Designing a minibinder for a peptide chain release factor domain protein

The target is a prokaryotic-type class I peptide chain release factors domain-containing protein from Candidatus Chisholmbacteria.

Target sequence: MDYDDELEEQEKRRRRKRARKHRPHVVTESSKHSRRNRIVALKRERVAEAKDSLKRHLGRFADIKTDQGKRQAQAYIQWVSSSLKKREPSVNLDDIHFQYSLSSKPGGQHVQKNRTSCKATHLPTMIGVRNEEERSSVQNKSNALKQLYERLVDHLRLWMIVSGGTQDRNTEEIVMEMLHESQ

Starting binder sequence: QSYKEAVKEFAKSPGKLSDEAIELLIIIILNEPSPEIRKAARELLKKALSKSKSPRFVRWFLRLTQ

All structures and binding effects described here come from computation rather than measurement.

What happens when the first step makes the substitutions F61Y/L64V in the binder's fourth helix?

The pair is predicted to diminish binding sharply. In the starting design, Phe61 rests against the target's Leu145, while Leu64 reaches the target's Val91, Asn92, Leu93, Ile96 and Leu145. The variant cannot be placed reliably on the target. A hydroxyl added to this greasy patch or a shorter side chain at position 64 could be responsible. The starting sequence remains the working design.

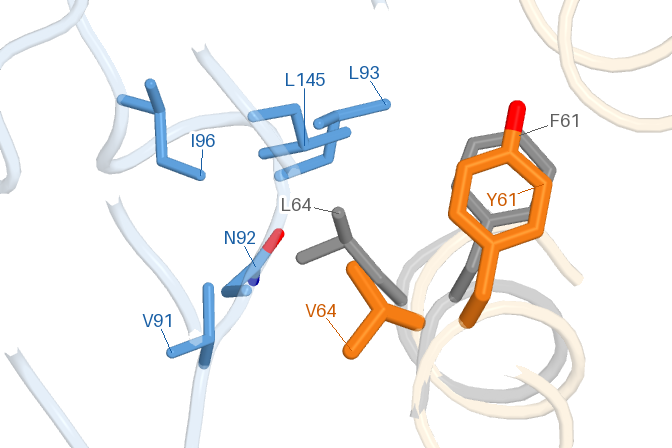
F61Y/L64V near the target's Val91, Leu93, Ile96 and Leu145, with old side chains in gray, new ones in orange and target residues in blue. Throughout, dashed lines are the polar contacts of just the one model drawn; the text follows the consensus of the predictions, so the two can differ.

How does the binder respond to S54Y/R56G?

Predicted binding is essentially unchanged. Binder position 54, in a loop, makes no lasting contact as either serine or tyrosine. Arg56, in the fourth helix, only grazes the target's Tyr149, whereas Gly56 hydrogen bonds to it through the backbone. Elsewhere, the binder's Trp60 gains contact with the target's Ile96, but its Glu23 loses hydrogen bonds to the target's Gln139 and Ser142. These shifts may cancel out, and neither substitution is kept.

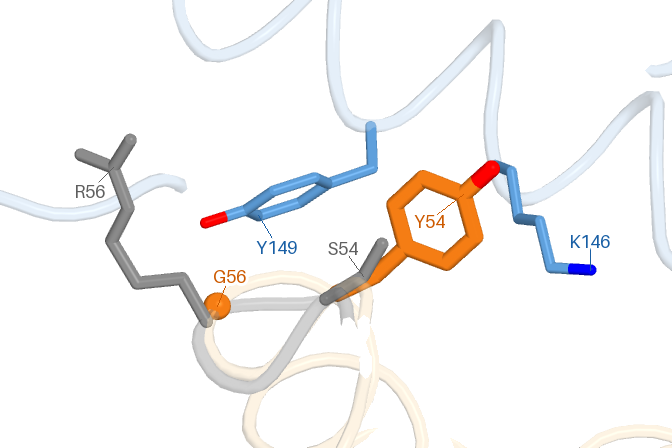
S54Y/R56G, shown with the target's Lys146 and Tyr149.

What does L64I do by itself?

This substitution is predicted to boost binding. The binder's Ile64 touches only the target's Val91, giving up the rest of leucine's broad patch. Meanwhile, the binder's Asn31 gains a hydrogen bond to the target's Lys141 and its Arg63 meets the target's Glu88, although its Leu30 stops nestling against Lys141. Isoleucine branches closer to the backbone, which may let the helices settle differently and favor those polar contacts. L64I enters the working design.

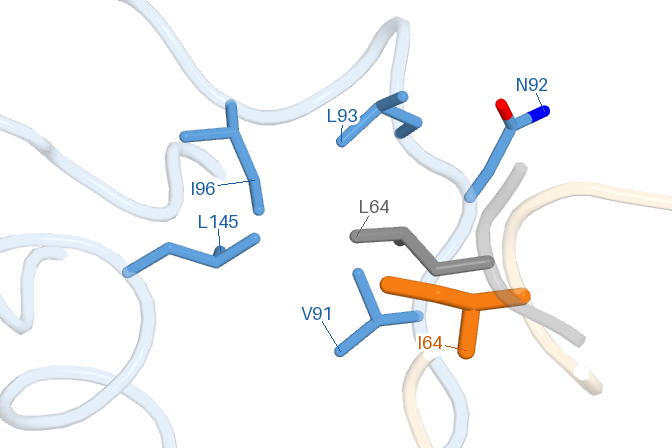
L64I beside the target's Val91, Asn92, Leu93, Ile96 and Leu145.

With Ile64 in place, what is the effect of E23F/S54Y?

Together they are expected to diminish binding. Glu23, in the binder's second helix, hydrogen bonds to the target's Gln139 and Ser142 and forms a salt bridge with its Lys146. Phenylalanine lies against the target's Gln139, Ser142 and Asn143 but can make none of those bonds. The binder's Tyr54 again finds no stable partner, and its Arg63 loses some contact with the target's Glu88. The pair is set aside.

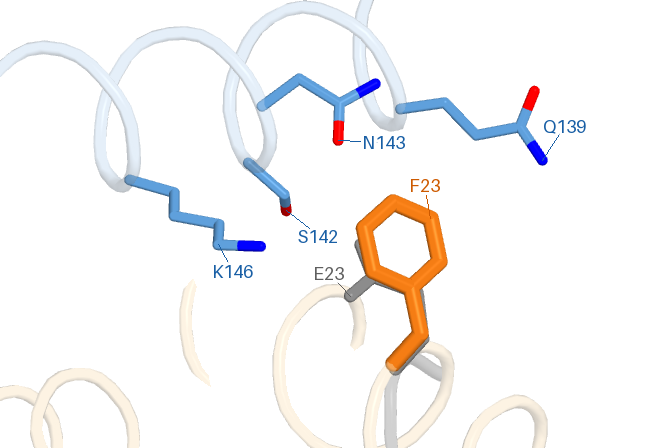
E23F, from the E23F/S54Y pair, with the target's Gln139, Ser142, Asn143 and Lys146.

And E23F without the loop substitution?

Alone, it is also predicted to diminish binding. The binder's Phe23 makes the same exchange, replacing hydrogen bonds and a salt bridge with simple contact against the target's Gln139, Ser142 and Asn143. E23F is thus enough to account for the previous result, probably because the ring covers polar groups without offering them a partner. The working design keeps Glu23.

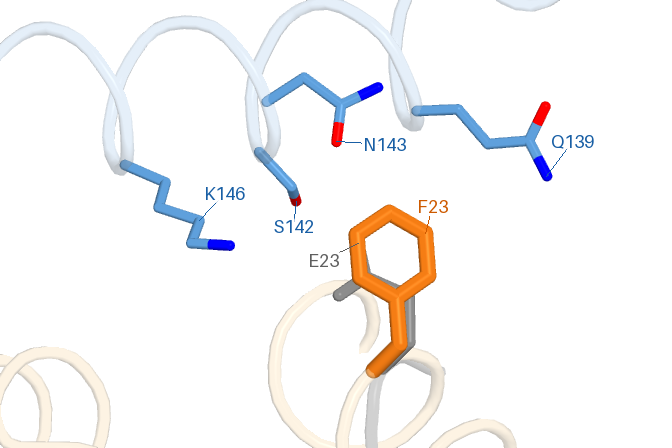
E23F among the target's Gln139, Ser142, Asn143 and Lys146.

What about E23N at the same position?

The prediction is for about the same binding. The binder's Asn23 retains a hydrogen bond to the target's Gln139, while the bond to Ser142 and the salt bridge to Lys146 disappear. This suggests that negative charge is dispensable here and that a compact polar side chain can serve. With nothing gained, Glu23 stays.

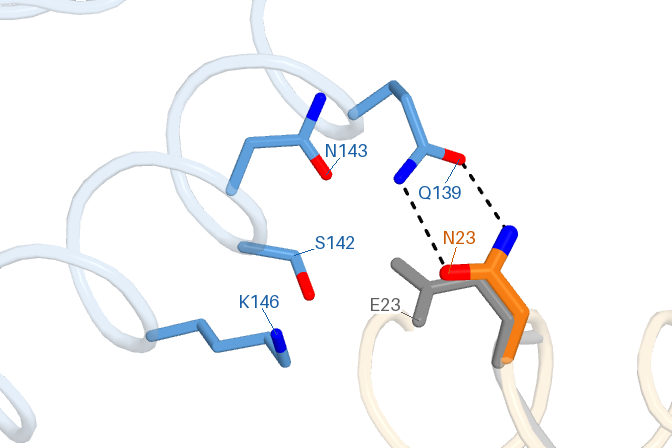
E23N with the target's Gln139, Ser142, Asn143 and Lys146.

How does N31F/F61T fare?

A large drop in binding is predicted. Asn31, in the binder's second helix, touches the target's Val138 and hydrogen bonds to its Lys141, and the binder's Phe61 covers the target's Leu145. No trustworthy bound arrangement emerges for the variant. One substitution removes a hydrogen-bonding side chain and the other shrinks a hydrophobic one, but their shares of the loss cannot be separated. Both are discarded.

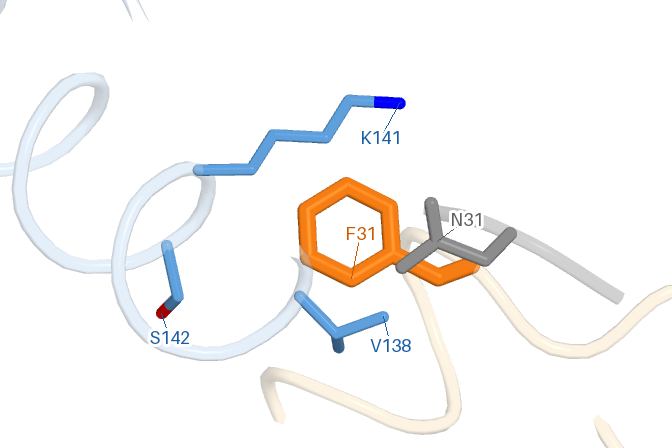
N31F, from the N31F/F61T pair, near the target's Val138, Lys141 and Ser142.

What follows from L30N/F57Y?

This step is predicted to diminish binding greatly. Leu30, in the binder's second helix, sits against the target's Ser142 and Leu145 and makes a backbone hydrogen bond to its Lys141. Phe57, in the fourth helix, lies along the target's Leu145, Lys146 and Tyr149. The model gives no dependable placement for the variant. Both substitutions bring polar groups toward Leu145, where burying them is likely to be costly, though either could dominate. The working design is unchanged.

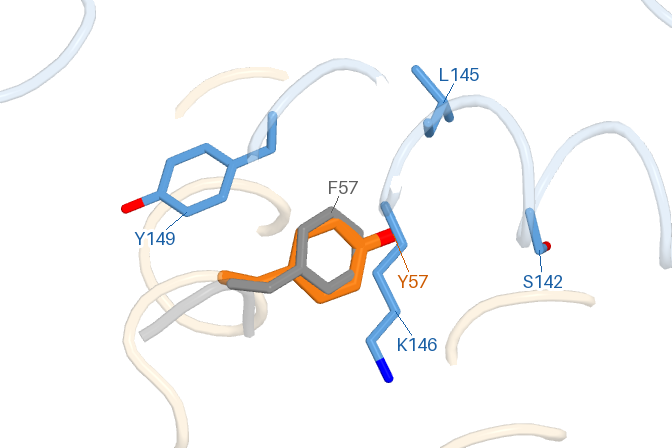
F57Y, from the L30N/F57Y pair, with the target's Ser142, Leu145, Lys146 and Tyr149.

What comes of F57G/R63Q, both in the fourth helix?

Modelled binding falls steeply. Glycine removes the binder ring that meets the target's Leu145, Lys146 and Tyr149, and may also loosen the helix. Glutamine removes the charge with which the binder's Arg63 forms a salt bridge to the target's Glu88. The variant's position on the target is too uncertain to show which loss matters more, and neither substitution goes forward.

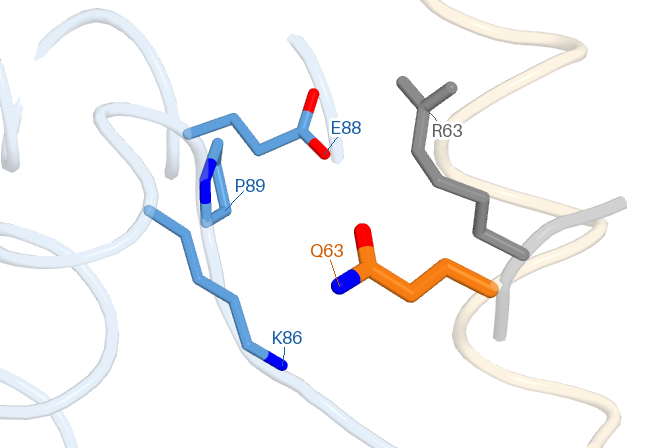
R63Q, from the F57G/R63Q pair, near the target's Lys86, Glu88 and Pro89.

What if the binder receives L30Y?

It is predicted to diminish binding severely. Where Leu30 touches the target's Ser142 and Leu145, Tyr30 instead meets its Leu93, Phe98 and Lys141, and the backbone hydrogen bond to Lys141 is gone. The binder's Ile64 and Thr65 also reach Leu93, while its Glu23 loses some contact with the target's Gln139. The ring seems too bulky for leucine's place, and the new contacts do not compensate. Leu30 is retained.

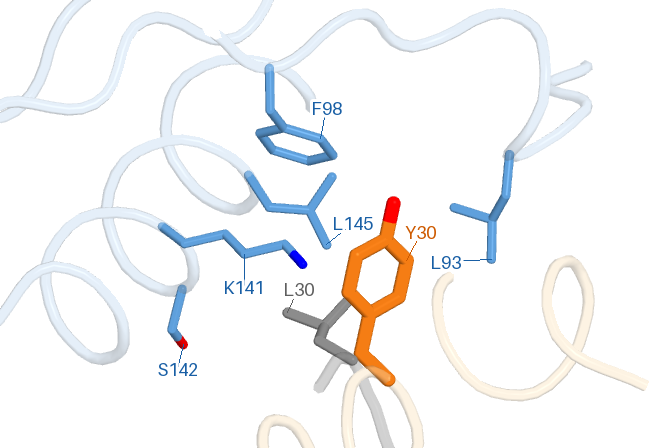
L30Y with the target's Leu93, Phe98, Lys141, Ser142 and Leu145.

What is the effect of F57R?

Binding is expected to be much weaker, and no convincing complex is modelled. The binder's Phe57 offers a flat, nonpolar face to the target's Leu145, Lys146 and Tyr149. Arginine would put a flexible, positively charged side chain beside a leucine and an already positive lysine. Since this substitution stands alone, it points directly to the importance of position 57, and the phenylalanine stays.

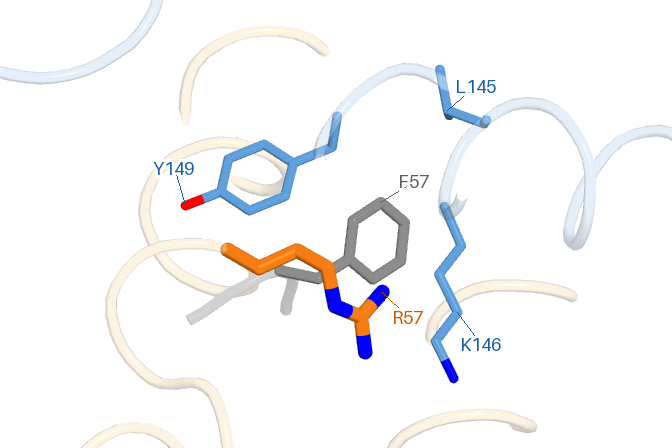
F57R beside the target's Leu145, Lys146 and Tyr149.

How does the working design take L24I/S54Y?

The combination is predicted to boost binding. Position 24, in the binder's second helix, has no persistent target contact before or after. Tyr54 now leans on the target's Lys146, which Ser54 does not, and the binder's Leu30 regains its close fit against the target's Lys141. A ring can lie well along the hydrocarbon part of a lysine, while Ile24 might adjust the binder's internal packing. Neither can be credited alone, and both join L64I in the working design.

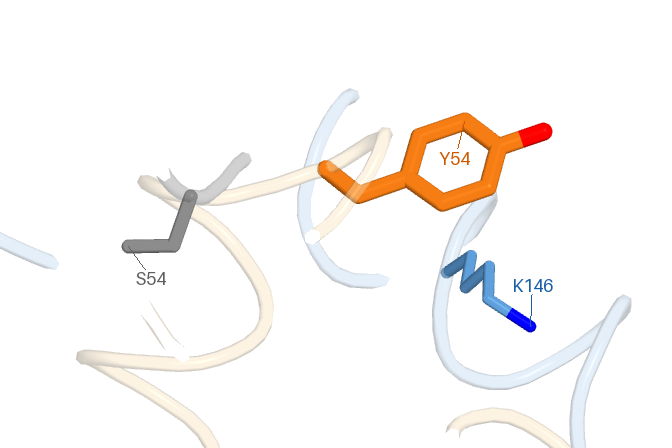
S54Y, from the L24I/S54Y pair, beside the target's Lys146, with the old binder superimposed on the new pose.

What does W60F do in the fourth helix?

The substitution is predicted to diminish binding markedly. The binder's Trp60 spans the target's Val91, Leu145 and Tyr149 and hydrogen bonds to the backbone of its Pro89. Phe60 keeps Val91 and Tyr149 but no longer reaches Leu145, and it has no ring NH to donate. Tryptophan probably suits this site because its size and hydrogen bond let it bridge a target loop and helix. Trp60 remains.

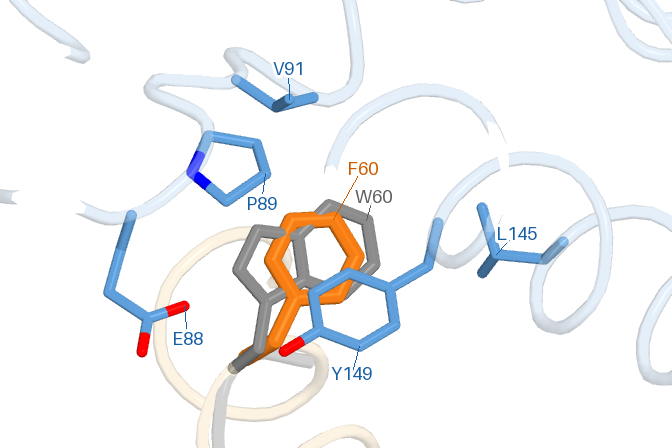
W60F with the target's Glu88, Pro89, Val91, Leu145 and Tyr149.

And F61W, one residue along?

Predicted binding declines. The binder's Trp61 keeps phenylalanine's contact with the target's Leu145 and adds Leu93, but contacts along the binder's second helix rearrange. Its Glu23 and Ile27 ease away from the target's Gln139 toward Ser142, Ile27 also meets the target's Lys141, and the binder's Leu30 loses Ser142. The larger ring may be nudging that helix out of its preferred seat, so Phe61 is kept.

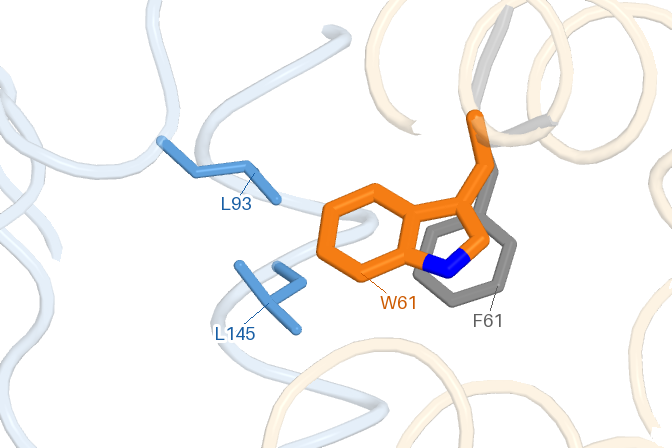
F61W next to the target's Leu93 and Leu145.

What happens when two substitutions are combined as E23D/W60F?

The pair is predicted to diminish binding. The binder's shorter Asp23 holds the salt bridge to the target's Lys146 but loses the hydrogen bonds to its Gln139 and Ser142. Phe60 again lacks the target's Pro89 and Leu145. The decline is milder than with W60F alone, which these contacts do not explain. Neither substitution is adopted.

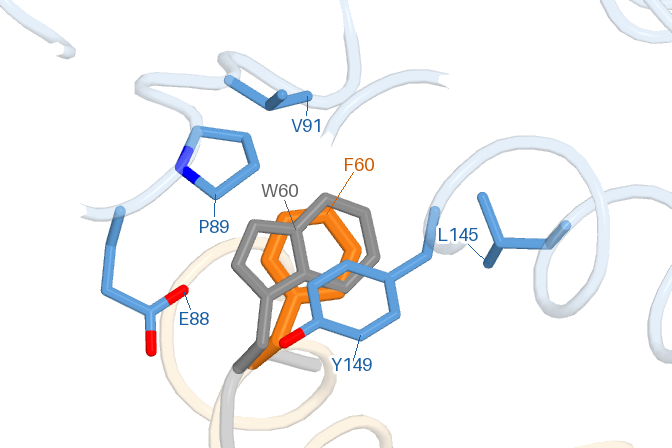
W60F, from the E23D/W60F pair, with the target's Glu88, Pro89, Val91, Leu145 and Tyr149.

What does Y54N do in the binder's loop?

It leaves predicted binding about where it is. Asparagine gives up tyrosine's contact with the target's Lys146 and only brushes its Glu150. The ring therefore seems unnecessary, which raises the possibility that L24I contributes to the earlier gain, although it is never tested alone. Tyr54 stays in the working design.

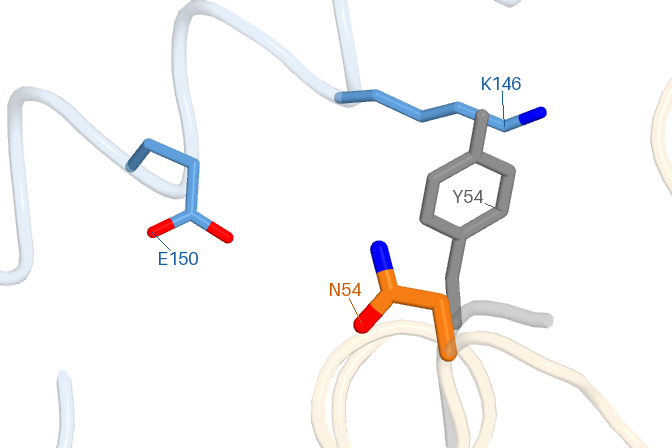
Y54N near the target's Lys146 and Glu150.

How does E23Y compare with the glutamate?

Tyrosine is predicted to diminish binding. The binder's Tyr23 touches the target's Gln139 and Asn143 and hydrogen bonds to the latter, but glutamate's bonds to Gln139, Ser142 and Lys146 are lost. The binder's Leu30 also loses its snug contact with the target's Lys141. As with phenylalanine, a bulky ring appears ill suited to this polar site, even with a hydroxyl. Glu23 is retained.

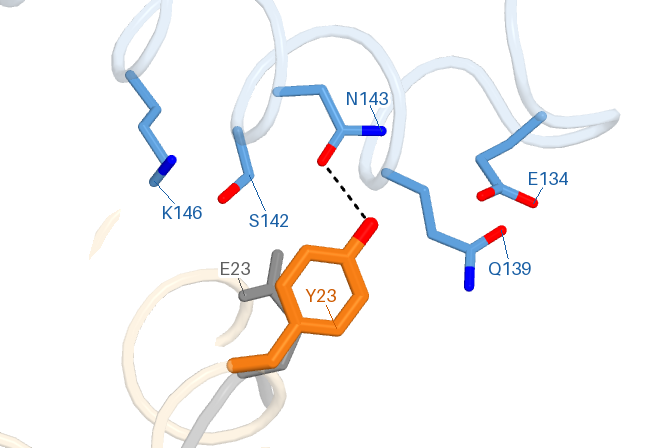
E23Y with the target's Glu134, Gln139, Ser142, Asn143 and Lys146.

Which design comes out best overall?

The working design with L24I/S54Y/L64I does. These substitutions together are predicted to boost binding greatly over the start, and the interface is modelled with confidence.

Final binder sequence: QSYKEAVKEFAKSPGKLSDEAIEILIIIILNEPSPEIRKAARELLKKALSKSKYPRFVRWFLRITQ

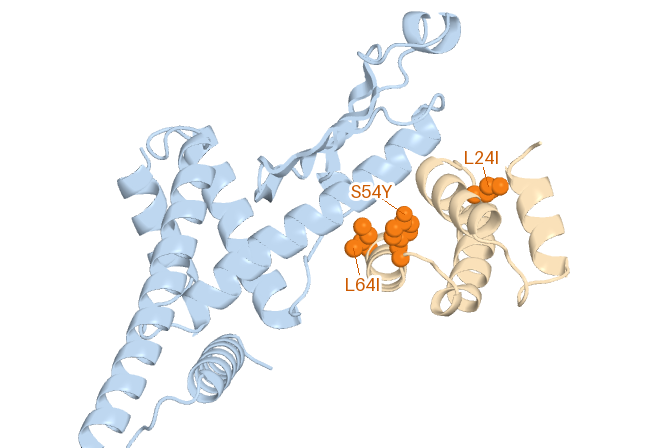
The final complex, with the target in pale blue, the binder in pale orange and the side chains that differ from the start as orange spheres.

What does this target want from a binder?

The predictions favor a closely fitted hydrophobic cluster around the target's Leu145, supplied by the binder's Leu30, Phe57, Trp60 and Phe61. Trp60 also ties in the target's Pro89 and Val91, and isoleucine is preferred over leucine at binder position 64, beside Val91. Around this core, the binder's Ile27 rests on the target's Val138 and Gln139, its Asn31 bonds to Lys141 and its Arg63 pairs with Glu88, though none of these three is probed alone. Binder position 23 does best with a polar side chain that can reach the target's Gln139, either glutamate or asparagine. With Ile24 present, loop position 54 accepts tyrosine or asparagine.

The predictions argue against aromatic rings at binder position 23, tyrosine at 30, arginine at 57, phenylalanine at 60 and tryptophan at 61. Paired substitutions that make the cluster smaller or more polar also fare poorly. Extra contacts are no guarantee of better predicted binding when they disturb the fit around the target's Leu145.